The target is a DUF6966 domain-containing protein from Gammaproteobacteria.

Target sequence: MINTAELTAIMLRISELLRLGDRLDWAALLDEYRAELPHNTTDTLSKISLLFGGMGSINDIVLYNNGQPMIKENNELDQLLSKLHDRCRNH

Starting binder sequence: MSPAKRELIKILKFLLEERELLKKYKAVFTDEEFQFLLREINKGIGIAAGLIASNESEEELEKTIKAIYKYVNIPIEYFHALLAKKLEELAQ

Predicted starting complex, target first:
Amino acid sequence: MINTAELTAIMLRISELLRLGDRLDWAALLDEYRAELPHNTTDTLSKISLLFGGMGSINDIVLYNNGQPMIKENNELDQLLSKLHDRCRNH
Amino acid sequence: MSPAKRELIKILKFLLEERELLKKYKAVFTDEEFQFLLREINKGIGIAAGLIASNESEEELEKTIKAIYKYVNIPIEYFHALLAKKLEELAQ
């Protein structure tokens, strides 16, 4: 059984970081999947997993403020994305 | 050897040298700065090495080379600017 409460908390924080870095497109996509997750869990987990492949995937995001990398936010984003990916793989 | 793979080897060599430079000056960076820079350099290295080993077409390799330049260049420029600033501060 997948713990959707933990996943939604992780996804919410990722969306907050993406909004801080003005990546509103990615934040909105994750918010949509987060809302869907309790209702269509298996299908939504598959959609989330597809975000992690290839060039230009969610893993390639670097958050900037006025042309400068947001160091702490990028490090937190990386940790949360790794956790999200692992949870999607371990169900 | 294909021209795109020859370019990827140049990119890989450059990034390996940048990683060694970062490690050499590890002490001047905060742990968070070092973690960020090392991660971004390692991403570029992994992509270049993987494509060199792959059987992708010349056209696909060239598209990916453009993407590497687009996405890796900014963290490298930041790394160089930050290092110069840190070294200038030490000289004061």

Every structure described here, and every effect on binding, comes from computation rather than from an experiment.

The first design makes the edit I47→H in the binder's second helix, where the isoleucine rests against the target's M55. Predicted affinity rises sharply. The histidine keeps the methionine contact and adds a hydrogen bond to the target's D60, so the likely gain is a polar partner acquired without giving up packing. Elsewhere, binder I68 meets target M55 and binder Y71 meets target G56, while binder E32 loses touch with target K72. This becomes the working design.

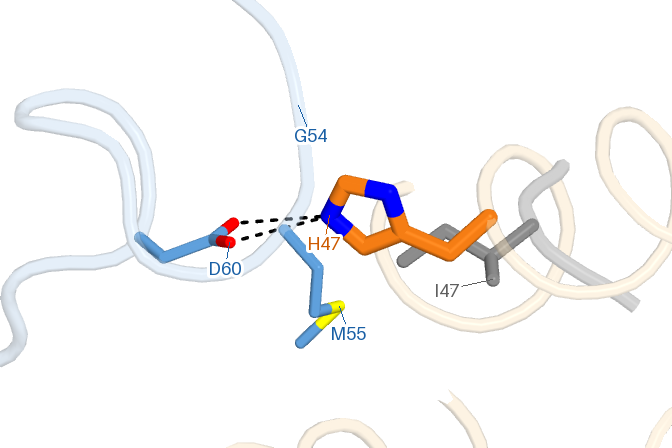
The I47→H edit, with the old side chain in gray, the new one in orange, and target residues G54, M55 and D60 in blue. Throughout, dashed lines are the polar contacts of just the one model drawn; the text counts only contacts that most of the models share.

On the same helix, F36→I replaces a phenylalanine that sits against the target's V62, P69, I71 and N74. The design is predicted to bind far more weakly, and the edit is dropped. No reliable model of the complex emerges, so there are no new contacts to read. A shorter, branched side chain probably cannot cover this largely nonpolar patch as the ring does.

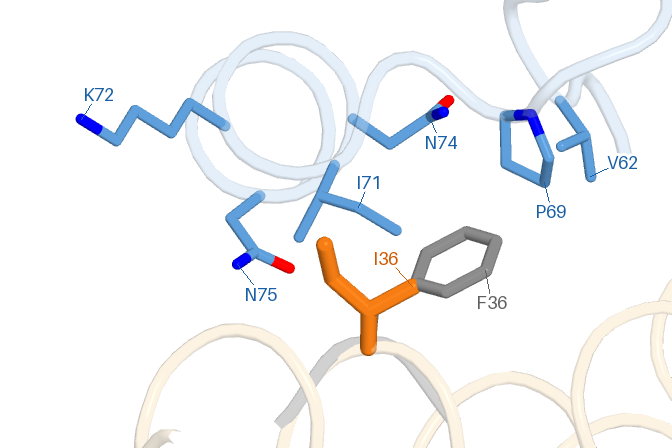
F36→I laid onto the working design's pose, near target V62, P69, I71 and N74.

R39→K alters an arginine that forms a salt bridge with the target's D78 and hydrogen-bonds to its N75 and the backbone of its N74. Predicted affinity falls. Lysine preserves the salt bridge but loses the hydrogen bonds and the packing against N75. Charge alone therefore seems insufficient where the broad guanidinium group can engage several partners at once. R39 stays.

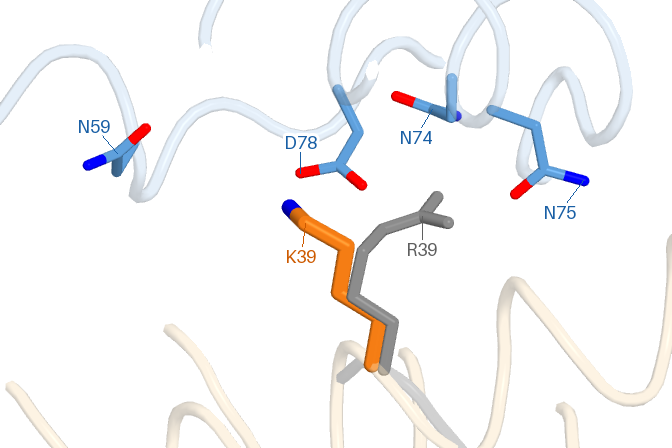
R39→K beside target N74, N75 and D78.

In the binder's third helix, Y71→R replaces a tyrosine lying across the target's M55, G56 and D60. Predicted affinity is essentially unchanged. The arginine makes a salt bridge with D60 and a hydrogen bond to its backbone, and binder E32 regains target K72, but the tyrosine's packing on M55 and G56 is gone. The gains and losses plausibly cancel, and the working design keeps Y71.

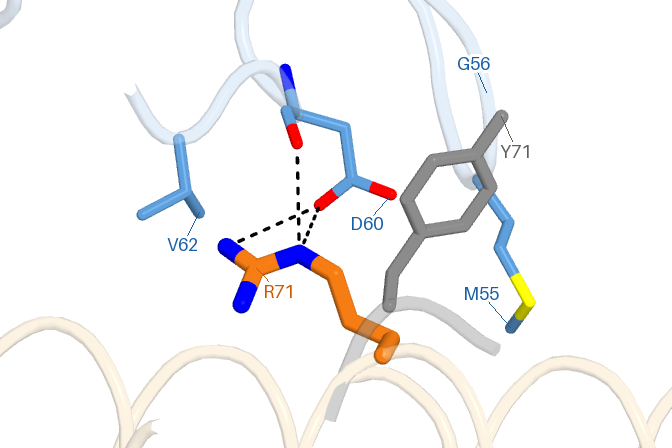
Y71→R with target M55, G56, D60 and V62.

The edit K43→S shortens a second-helix lysine that donates a hydrogen bond to the backbone of the target's N59. This design is predicted to bind much more weakly. Serine only grazes target D60, the bond to N59 disappears, and binder R39 no longer packs against target N75. The lysine's reach appears to matter, and its charge may also help so near an aspartate. K43 is retained.

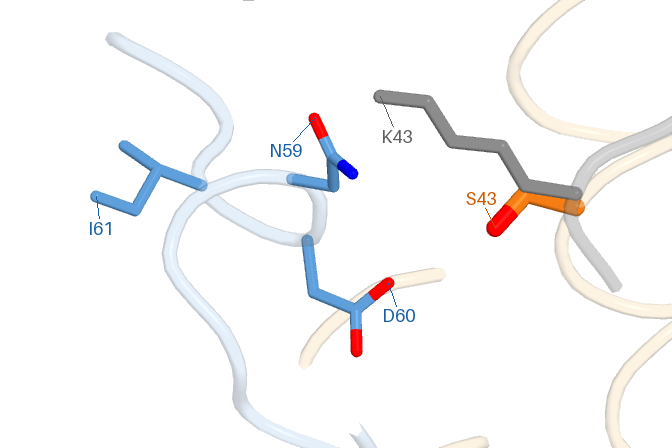
K43→S facing target N59, D60 and I61.

A67→Y puts a large aromatic side chain on the third helix, where the alanine touches the target's M55. Predicted affinity rises. The tyrosine still contacts M55, and it forms hydrogen bonds to target D60 and the backbone of target G56. Its neighbor on the binder, Y71, gives up M55 and G56 and is left packing on D60. The benefit probably comes from covering the same surface with a ring whose hydroxyl finds partners. Y67 joins H47 in the working design.

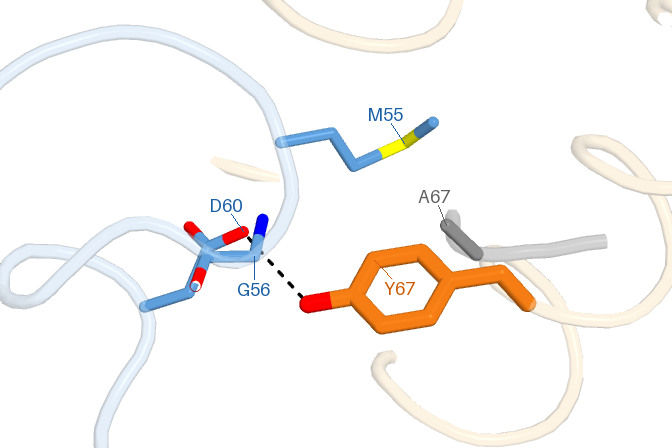
A67→Y against target M55, G56 and D60.

The next design combines E32→N, F36→R and Y78→F. Binder E32 hydrogen-bonds through its backbone to the target's N75, F36 occupies the target patch around V62, and Y78 leans on the target's P69 and I71. Predicted affinity falls steeply, and the binder can no longer be placed with confidence. A charge on the nonpolar patch is a reasonable suspect, given the result of F36→I, but this design cannot separate the edits. None is kept.

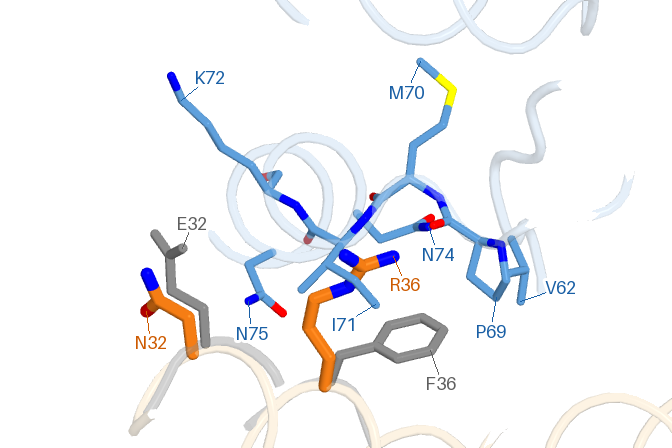
F36→R and E32→N overlaid on the working design's pose, with target V62, P69, I71, K72 and N75.

Q35→E turns a second-helix glutamine, which lies against the target's N75, into an acid of nearly the same shape. Predicted affinity holds steady. Glutamate makes the same contact, suggesting that this packing does not depend on the amide. The working design stays as it is.

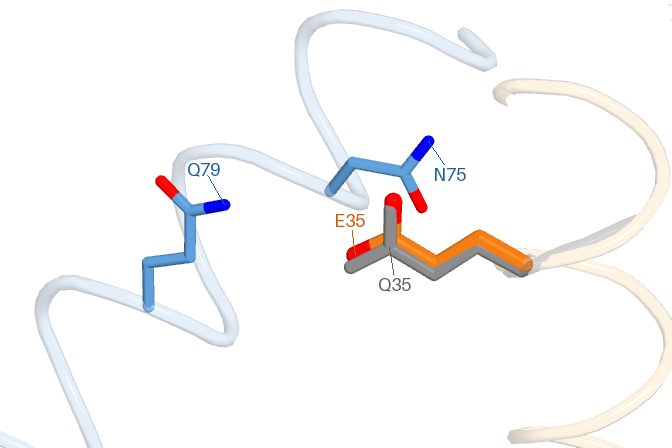
Q35→E near target N75 and Q79.

F36→Y adds a hydroxyl to the ring that contacts the target's V62, P69, I71 and N74. The result is a large fall in predicted affinity, so phenylalanine remains. The modelled arrangement is too uncertain to show why. Perhaps the site has no room for the hydroxyl, or buries it without a hydrogen-bonding partner.

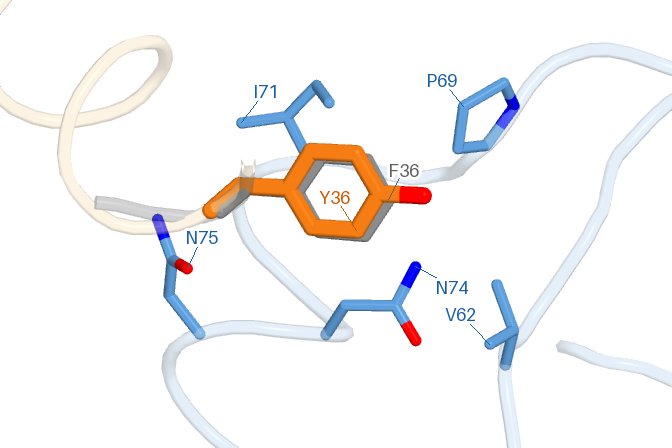
F36→Y among target V62, P69, I71 and N74.

With Y71→K, a lysine replaces the binder tyrosine that now packs only on the target's D60. The design is predicted to bind about as tightly as before. Lysine lies along D60 and hydrogen-bonds to its backbone without forming a salt bridge, while binder I68 loses contact with target M55. This looks like an even exchange, and it is not carried forward.

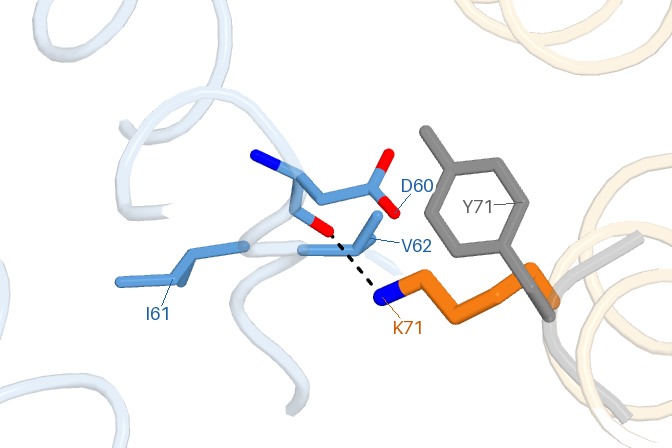
Y71→K beside target D60, I61 and V62.

Another design applies F36→N, R39→L and H47→K together along the second helix. F36 covers the target's nonpolar patch, R39 engages its N74, N75 and D78, and H47 spans its M55 and D60. Binding is predicted to be far weaker, and there is no trustworthy structure to inspect. Each edit removes chemistry that looked useful in earlier designs, so the loss cannot be assigned to any one of them. All are discarded.

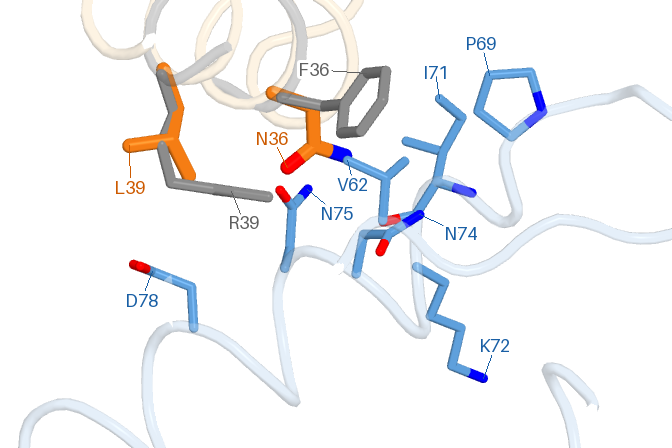
F36→N and R39→L superimposed on the working design's pose, with target V62, P69, I71, N74, N75 and D78.

F36→V sets a small hydrophobic residue where the phenylalanine meets the target's V62, P69, I71 and N74. Predicted affinity falls a long way, and the edit is left behind. The binder's placement is again uncertain. As with isoleucine, the inference is that being nonpolar cannot make up for losing the ring's size and flat shape.

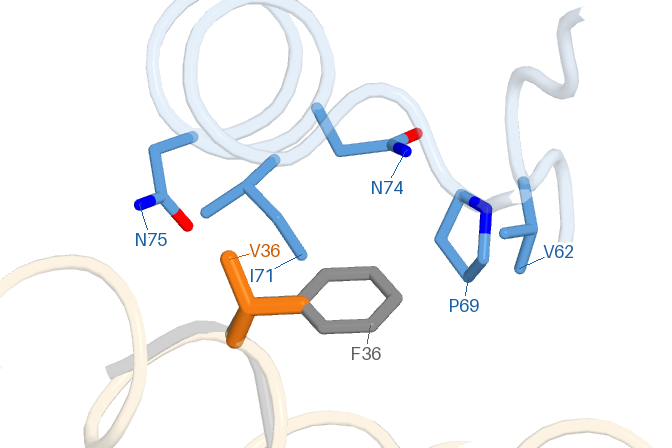
F36→V placed on the working design's pose, next to target V62, P69, I71 and N74.

Y71→R comes up again, now with Y67 in the binder and Y71 touching only the target's D60. This time the design is predicted to bind more tightly. Arginine packs on D60 and makes the same salt bridge and backbone hydrogen bond as before. What seems to differ is the cost: Y71 has already given up M55 and G56, so replacing it sacrifices little. Lysine made no salt bridge in this setting and brought no gain, which fits that reading. R71 enters the working design.

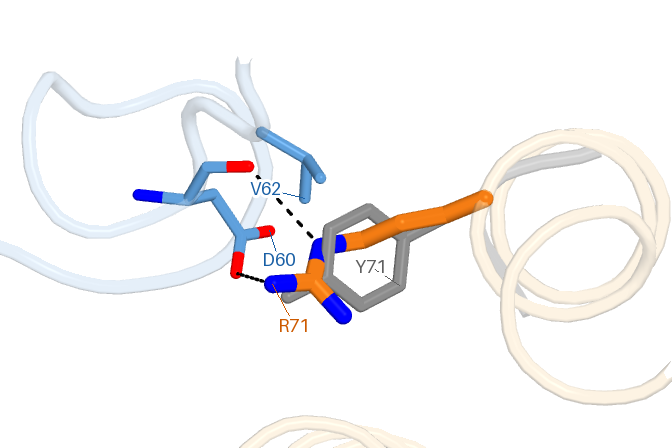
Y71→R with target D60 and V62.

F36→Q offers a flexible, neutral amide to the target's V62, P69, I71 and N74 in place of the aromatic ring. Much weaker binding is predicted, with no dependable geometry for the complex. Glutamine has length but lacks the broad nonpolar face that this patch apparently needs. The working design keeps F36.

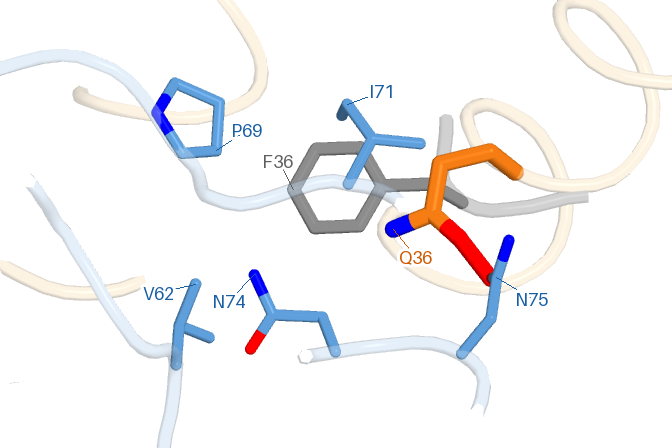
F36→Q near target V62, P69, I71 and N74.

On the third helix, I68→V trims a carbon from a side chain that at this stage only brushes the target's M55. Predicted affinity hardly moves. Valine is just as marginal a contact, so there is presumably little to gain or lose. I68 stays.

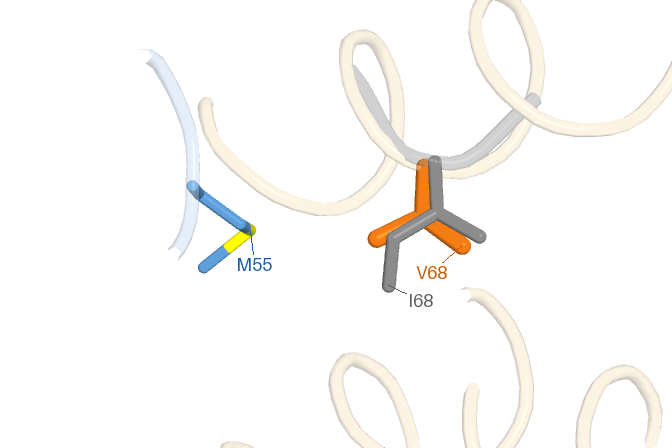
I68→V alongside target M55.

E32→D shortens an acidic residue on the second helix that packs against the target's K72 and hydrogen-bonds through its own backbone to the target's N75. Predicted affinity rises. Aspartate keeps the backbone bond and adds a side-chain hydrogen bond to N75, although the K72 contact is absent from this model. The shorter side chain likely holds its carboxylate at a better distance from the asparagine. D32 is carried forward.

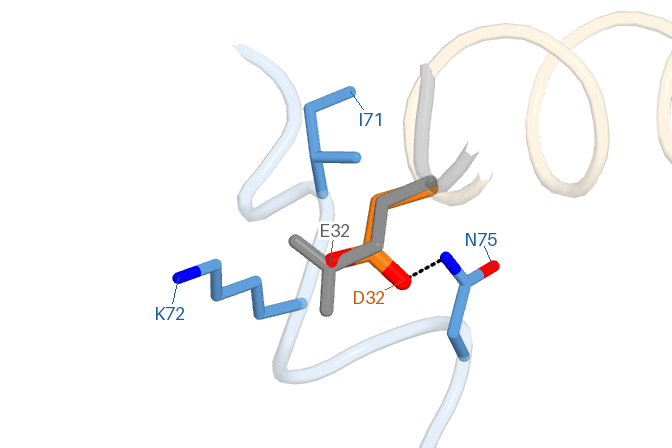
E32→D with target I71, K72 and N75.

Q35→E is now made on this updated working design, where the glutamine still rests on the target's N75. There is no appreciable change in predicted affinity. Glutamate keeps that contact but brings its negative charge close to target D78, and binder Y67 picks up packing on target G56. Any repulsion appears to be small or offset. The edit is not adopted here.

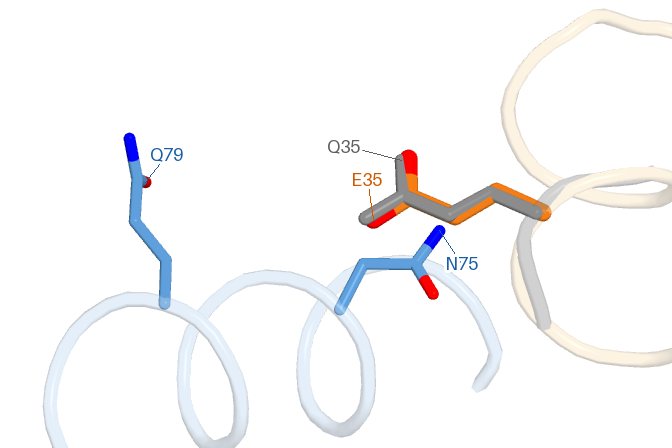
Q35→E shown with target N75 and Q79.

Y78→F removes the hydroxyl from the third-helix tyrosine that lies on the target's P69 and I71. Predicted affinity stays level. Phenylalanine touches the same residues, and binder Y67 again gains contact with target G56. The ring seems to do the work at position 78, which also makes this edit an unlikely cause of the loss when it accompanied E32→N and F36→R. Y78 remains.

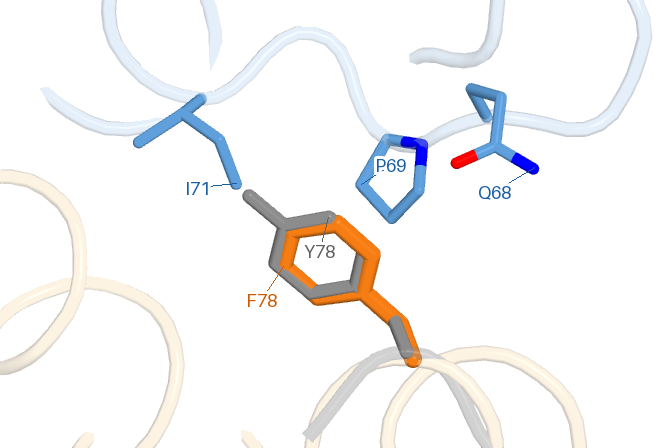
Y78→F against target Q68, P69 and I71.

A further design joins Q35→E with I74→P and P75→I, which moves a proline back by one position in the third helix. Binder Q35 contacts the target's N75, binder I74 packs on the target's Y64 and P69, and binder P75 just skims Y64. The combination is predicted to bind more tightly and becomes the working design. P74 keeps Y64 but loses P69, and I75 lightly touches target V62 and Y64. E35 sits on N75 near target D78, and binder Y67 gains packing on target G56. Since Q35→E alone made no difference, the swapped pair is probably involved, perhaps through a change in helix shape. The contacts themselves do not explain the gain.

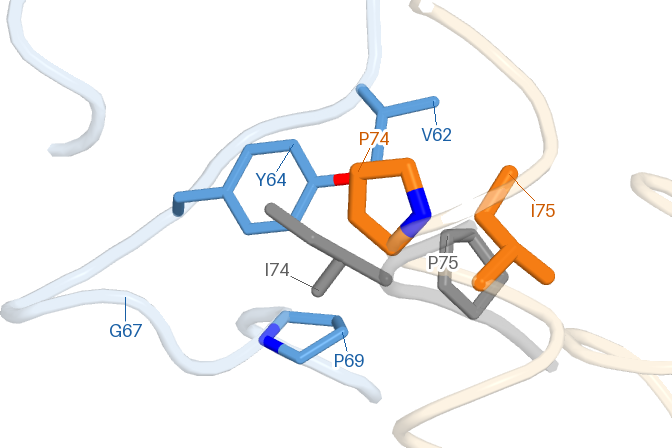
I74→P and P75→I with target V62, Y64, G67 and P69.

That design is the best of the series and is predicted to bind far more tightly than the starting binder. It carries E32→D, Q35→E, I47→H, A67→Y, Y71→R, I74→P and P75→I, and its interface is modelled with confidence.

Final binder sequence: MSPAKRELIKILKFLLEERELLKKYKAVFTDDEFEFLLREINKGIGHAAGLIASNESEEELEKTIKYIYKRVNPIIEYFHALLAKKLEELAQ

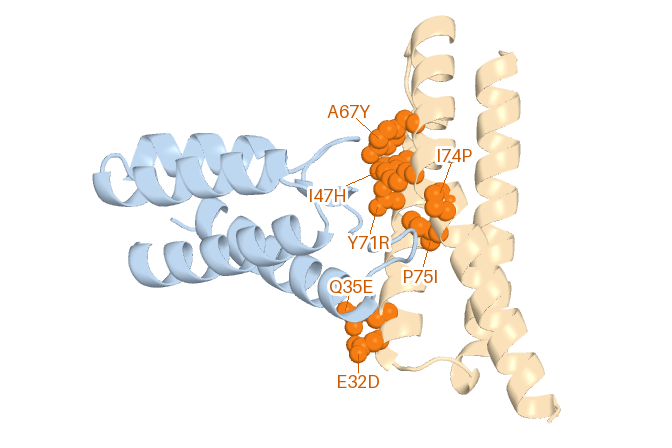
The whole final complex, with the target in pale blue, the binder in pale orange, and side chains that differ from the start as orange spheres.

Against this target, the predictions most consistently favor phenylalanine at binder position 36, on the patch formed by the target's V62, P69, I71 and N74. Beside it, position 78 accepts either tyrosine or phenylalanine. The polar contacts of the second helix favor particular lengths and shapes: aspartate at 32 for the target's N75, arginine at 39 for its N74, N75 and D78, and lysine at 43 to reach the backbone of its N59.

Around the target's M55, G56 and D60, the preference is for side chains that pack and hydrogen-bond at once. These are histidine at binder position 47, tyrosine at 67 and, once that tyrosine is present, arginine at 71 to pair with D60. Proline at 74 and isoleucine at 75 are supported only as a set with E35, while conservative edits at 35 or 68 alone make little difference. The predictions argue against putting aliphatic or polar residues, or even tyrosine, at 36, against exchanging R39 for lysine, and against cutting K43 back to serine.